The target was Orf43 of the Pseudomonas prophage PssSM-03.

Target sequence: MKTEEINFKMTWARCVDAQENVVRGQQRALESYDSRAASLAFGPYKLECFLERLKARYYSPWLKLEGIEAAKIYLINKHHWLPGAVKDVQKADLLLILHEELVDLSLSKEEFSPVHDWSQMQECYPKLLKSANIQE

Starting binder sequence: SNSEEEEANAANKRLFKELLRQRDATLRRMIALDEEKGDEEGFDEALALYIGIRQAMSAARGRIQ

All structures and binding effects here were predicted by computation, not measured.

Trial 1 made L27F, and in a word, the prediction was better. On the binder's first helix, leucine had touched only target D17, whereas phenylalanine lay against M10, A13, R14 and D17. The broad ring probably covered more of the nonpolar surface of this target helix, including the carbon stems of its charged residues. L27F was carried forward.

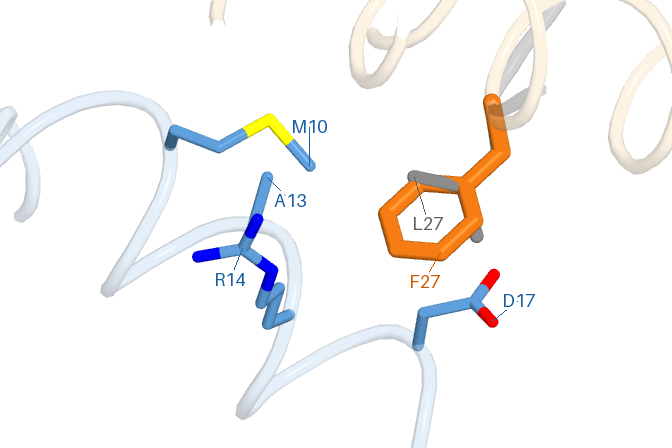
L27F beside target M10, A13, R14 and D17, with the old side chain gray, the new one orange and target residues blue. The close-ups each come from a single predicted structure, whose polar contacts are dashed; only those that persist from model to model count as bonds in the text.

In trial 2, F27Y+I51L was predicted to hinder binding relative to the best design so far. Tyrosine kept the ring's neighbors, and L51 on the second helix still met target W118. Elsewhere, binder Y50 lost a hydrogen bond to target D17, and binder R54 lost contact with target V16. These conservative changes may have disturbed nearby side chains, but neither could be blamed alone.

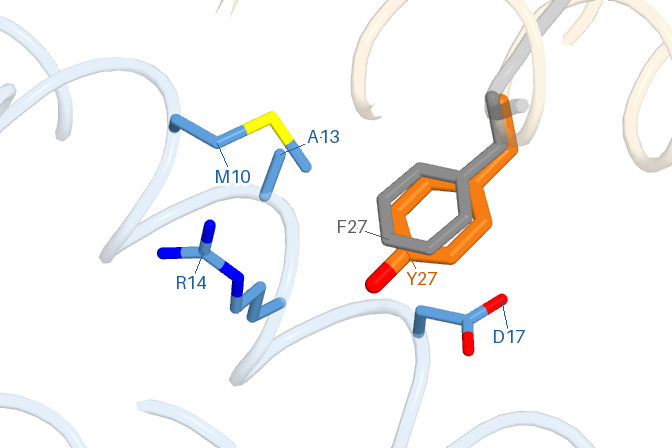
F27Y with target M10, A13, R14 and D17.

In the D34S+F43V variant of trial 3, predicted binding was far weaker. Binder D34 had hydrogen-bonded to target N7 and touched M10, while binder F43 had rested on target N7, K9 and M10. The variant could not be placed reliably, so it was only an inference that the shorter side chains left this patch uncovered.

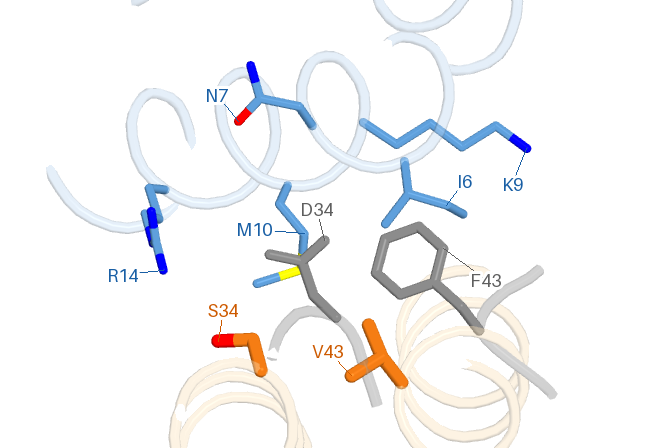
D34S+F43V with target I6, N7, K9, M10 and R14.

The computed outcome of trial 4, F27R+F43L, was a large loss of binding. Both mutations removed aromatic rings that had lain against target M10, and no dependable arrangement emerged for their replacements. A charge at position 27 may have suited the neighborhood of target M10 and R14 poorly, although the smaller residue at 43 could also have mattered.

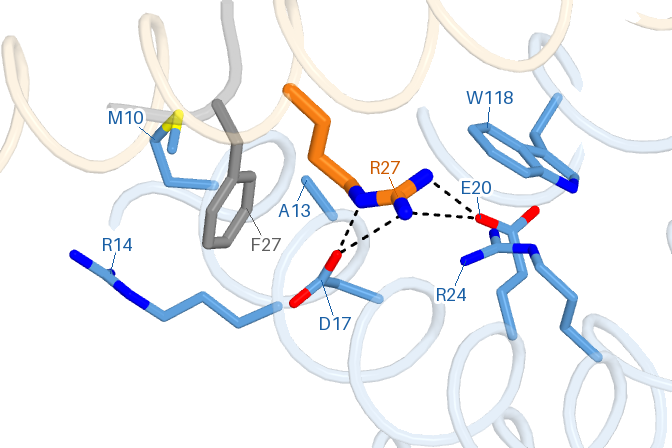
F27R among target residues including M10, A13, R14 and D17.

Trial 5 made F27S+L47S, and the prediction was, in short, far worse. S27 formed a hydrogen bond to target D17 but gave up the ring's packing. On the second helix, S47 stayed against target W118 but no longer reached K9. A new hydrogen bond apparently could not repay the loss of so much nonpolar contact.

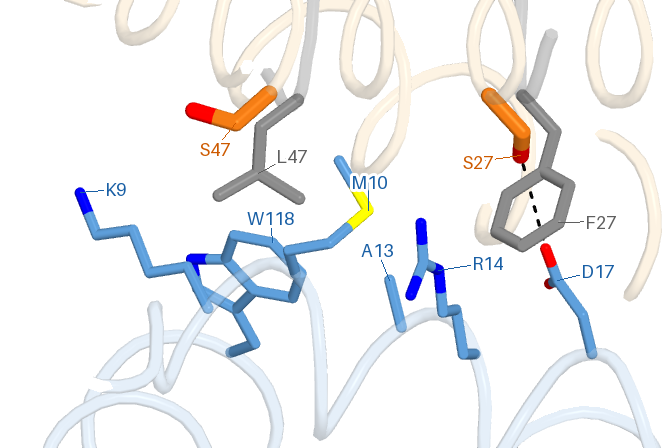
F27S+L47S with target K9, M10, A13, R14, D17 and W118.

In trial 6, L47V was predicted to hinder binding severely. Like serine, valine kept target W118 and lost K9. Other contacts went too, including binder F16 against target Y33 and the hydrogen bond from binder Y50 to target D17. Since valine was still hydrophobic, the result suggested that this position needed leucine's length and shape. The best design so far still carried only L27F.

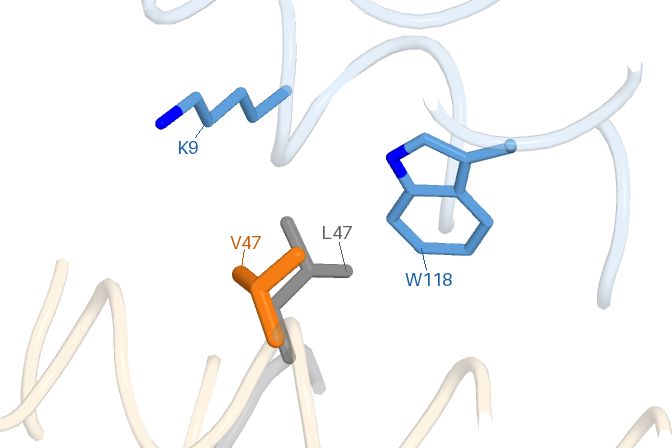
L47V with target K9 and W118.

In the D44S variant of trial 7, modelled binding was about as strong as in the best design so far. Binder D44, on the second helix, had formed a salt bridge with target K9, and serine made no lasting contact. That ion pair was probably worth little, as often happens when water competes for the charges. D44 was retained.

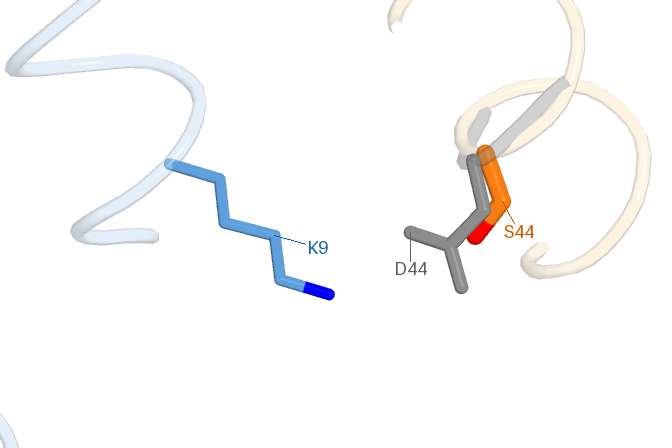
D44S with target K9.

The outcome of trial 8, R61D, was a predicted gain in binding. Near the end of the second helix, arginine had touched target Y33 and hydrogen-bonded to the backbone of target R24. Aspartate kept the Y33 contact and exchanged the hydrogen bond for a salt bridge with target R36. A negative charge plausibly suited this arginine-rich part of the target, even though some contacts elsewhere were lost. R61D joined L27F in the best design so far.

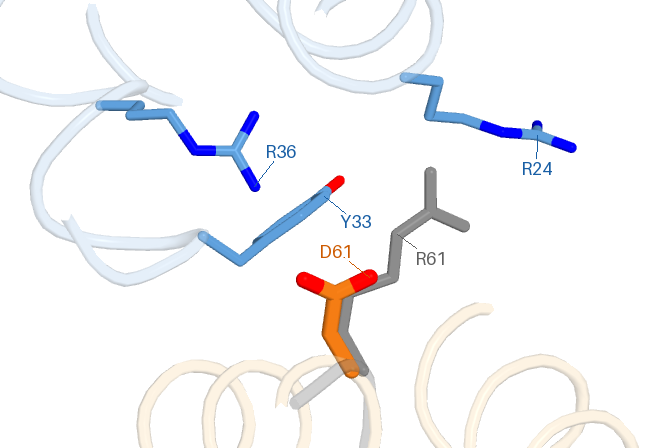
R61D with target R24, Y33 and R36.

Trial 9 made D34N in the binder, and one word summed up the prediction: neutral. At the end of the first helix, asparagine preserved the hydrogen bond to target N7 and the packing against N7 and M10. Shape and hydrogen bonding therefore seemed to matter more here than charge. The mutation was not kept.

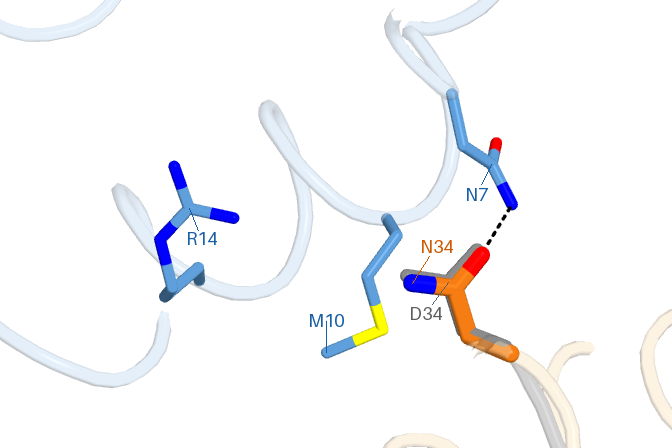
Binder D34N with target N7, M10 and R14.

In trial 10, R54M+D61L was expected to hinder binding greatly. From the second helix, R54 had lain against target V16 and W118 while pairing with target D34, and binder D61 had paired with target R36. Nonpolar replacements could not form such salt bridges, which offered a likely explanation, but the variant's position was too uncertain for its contacts to be read.

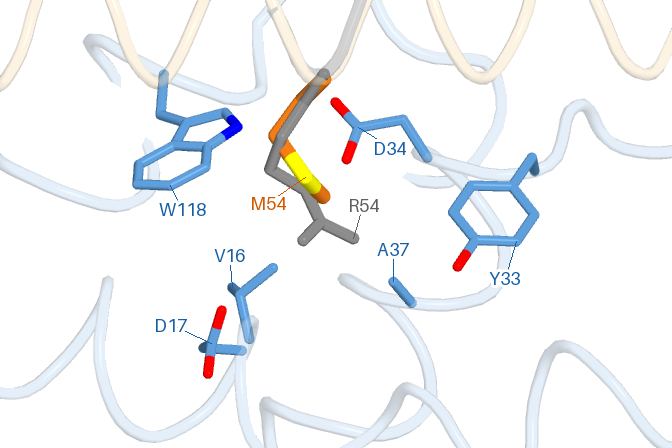
R54M, with the variant laid onto the earlier design's pose, near target V16, D34 and W118.

In the S58Y variant of trial 11, the predicted hold on the target was far weaker. This second-helix serine had hydrogen-bonded to the backbone of target D34, whereas tyrosine leaned on target S32. Binder D61 also lost its salt bridge to target R36, and binder R54 left target V16. There was probably too little room for a ring so close to the target's backbone.

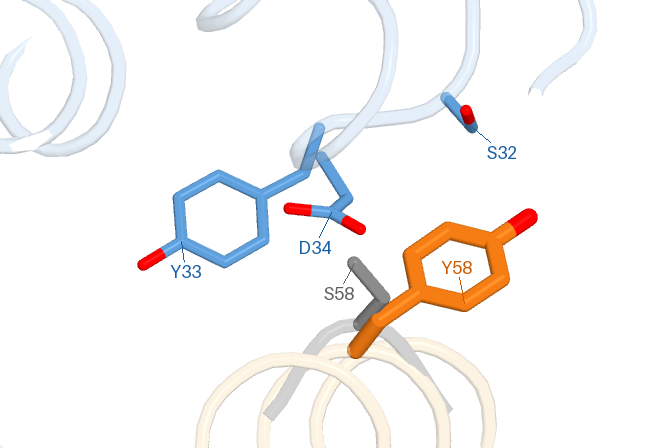
S58Y with target S32, Y33 and D34.

The modelled outcome of trial 12, R23S+R54N, was a steep loss of binding. Binder R23, on the first helix, had formed salt bridges with target D17 and E20, and binder R54 had done so with target D34. The variant gave no trustworthy bound structure. Short, neutral side chains presumably served these acidic residues poorly, though each mutation's share remained unknown.

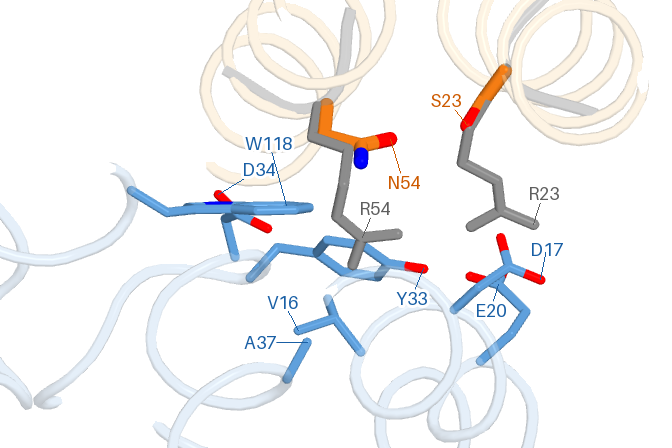
R23S+R54N, laid onto the earlier design's pose, near target V16, D17, E20, D34 and W118.

Trial 13 made F16L, and the predicted verdict was simply worse. On the first helix, phenylalanine had packed against target Y33, while leucine found no stable partner. Binder M57 also lost touch with Y33, and the salt bridge from binder D61 to target R36 disappeared. The ring may thus have helped to organize this whole end of the interface.

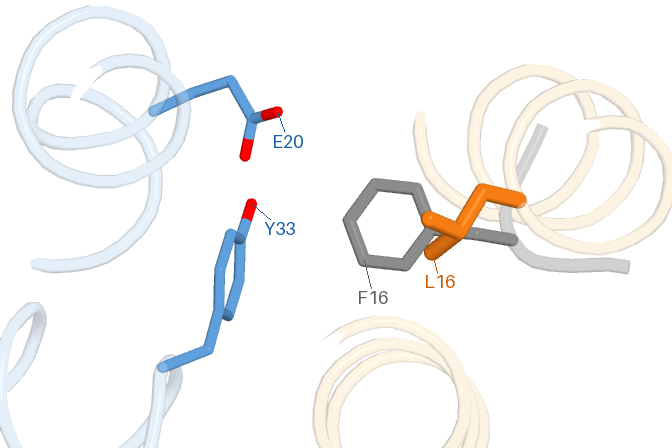
F16L with target E20 and Y33.

In trial 14, F16K+D61N was computed to hinder binding. Lysine did not hold on to target Y33, and asparagine only grazed it, without the charge to pair with target R36. Binder S58 lost its hydrogen bond to the target backbone as well. This fitted the earlier single mutations, which had favored phenylalanine at 16 and aspartate at 61.

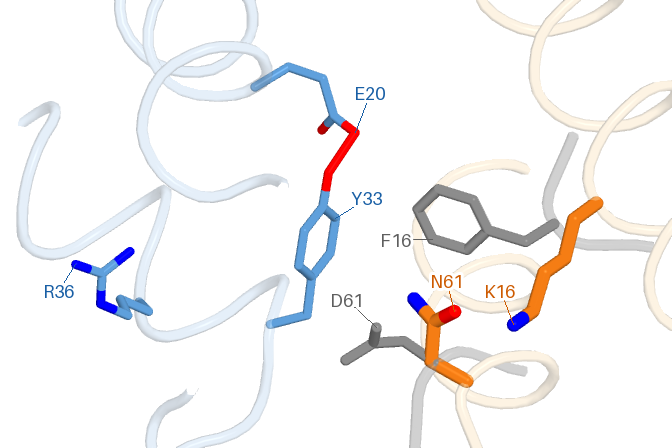
F16K+D61N with target E20, Y33 and R36.

In the F16Y variant of trial 15, predicted binding was weaker than in the best design so far. Where phenylalanine had sat against target Y33, tyrosine merely brushed E20, R24 and Y33. An aromatic ring alone was apparently not enough, perhaps because the added hydroxyl needed space or water and kept the ring from settling.

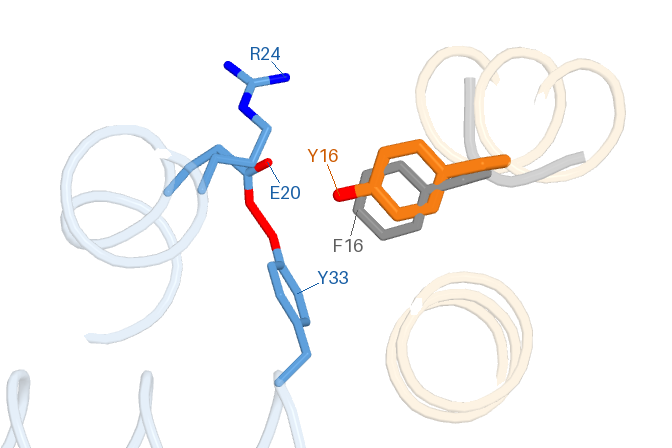
F16Y with target E20, R24 and Y33.

The outcome of trial 16, binder D34Q, was a predicted loss of binding. Glutamine still touched target M10 but lost the hydrogen bond and packing with N7. Asparagine had been tolerated with the same amide group, so the extra methylene probably carried that group out of position. The best design so far remained L27F+R61D.

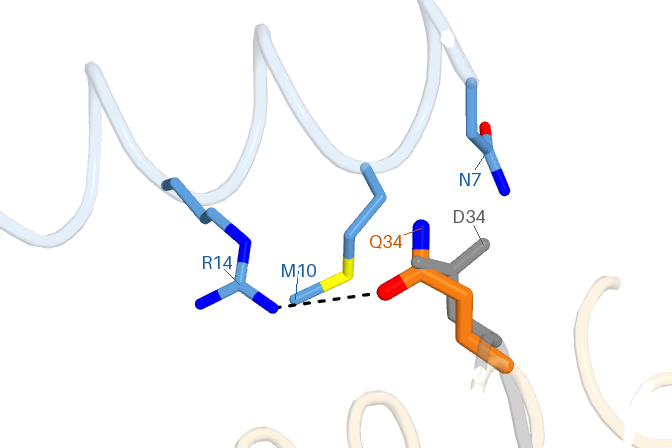
Binder D34Q with target N7, M10 and R14.

Trial 17 made R23K+Q65R, and the prediction, in a word, was better. K23 kept the salt bridges to target D17 and E20, though not arginine's packing on E20. At the binder's tail, where Q65 had made no persistent contact, R65 hydrogen-bonded through its backbone to target R28. Binder R54 also regained a salt bridge with target E20, and binder S58 added a hydrogen bond to the backbone of target Y33. Neither mutation could be credited alone, and both were carried forward.

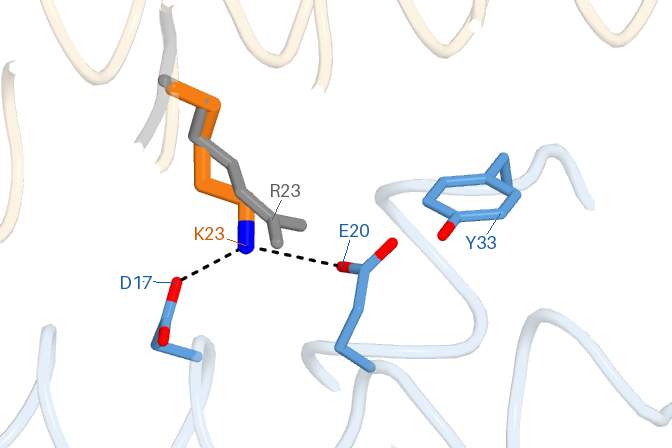
R23K with target D17, E20 and Y33.

For this binder, R65K in trial 18 was predicted to be binding-neutral. Lysine lost the backbone hydrogen bond to target R28 and formed nothing lasting in its place, which suggested that this bond contributed little. R65 stayed.

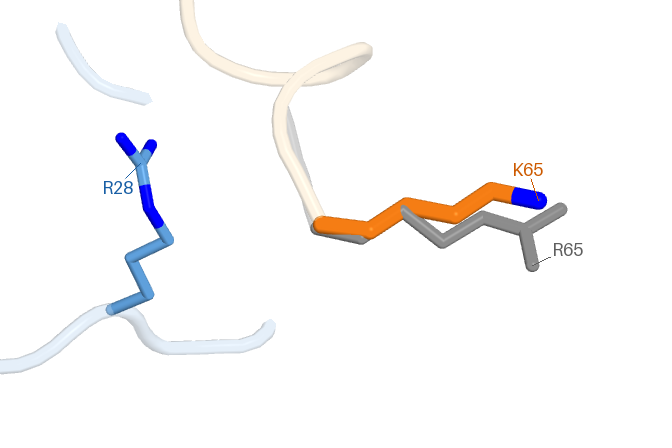
R65K with target R28.

In the E5D variant of trial 19, expected binding was about as strong as in the best design so far. Neither side chain, early in the first helix, engaged the target, so shortening it while keeping the charge presumably changed little. E5 was retained.

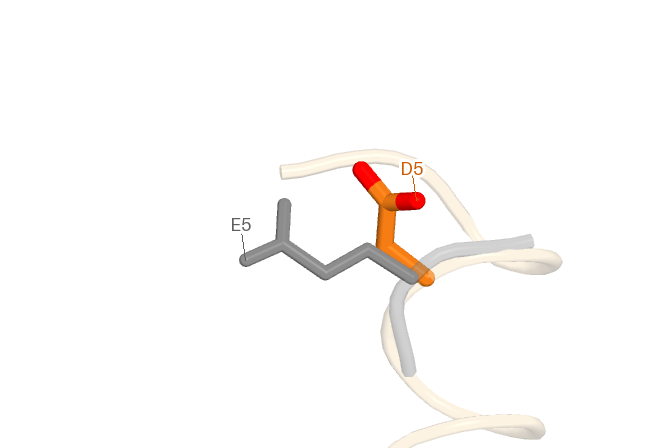
E5D, with no target residue close enough to be drawn.

The best design overall was R23K+L27F+R61D+Q65R. It was predicted to bind far better than the start, and its interface was modelled with confidence.

Final binder sequence: SNSEEEEANAANKRLFKELLRQKDATFRRMIALDEEKGDEEGFDEALALYIGIRQAMSAADGRIR

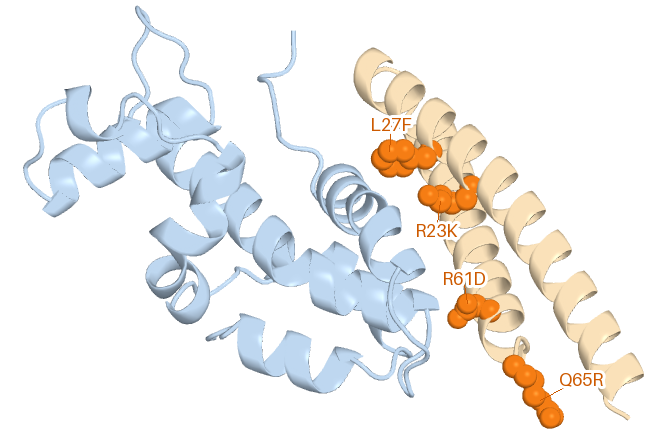
The whole final complex, with the target pale blue, the binder pale orange and the side chains that differ from the start as orange spheres.

Taken together, the predictions favored large nonpolar side chains along the target helix running from K9 to D17: phenylalanine at binder position 27, leucine at 47 and probably phenylalanine at 43, which was only changed alongside other positions. Against target Y33, they preferred phenylalanine at binder position 16 to leucine or tyrosine. Around this packing they favored complementary charges, with lysine or arginine at 23 and arginine at 54 facing target D17, E20 and D34, judging from paired mutations, and aspartate at 61 facing target R36.

Short polar residues suited the close hydrogen bonds: aspartate or asparagine at binder position 34 for target N7, and serine at 58 for the target backbone. Binder positions 5, 44 and 65 tolerated the single changes tried. The predictions argued against shrinking the nonpolar anchors, removing the charges at 23, 54 and 61, lengthening the side chain at 34, or putting a bulky ring at 58.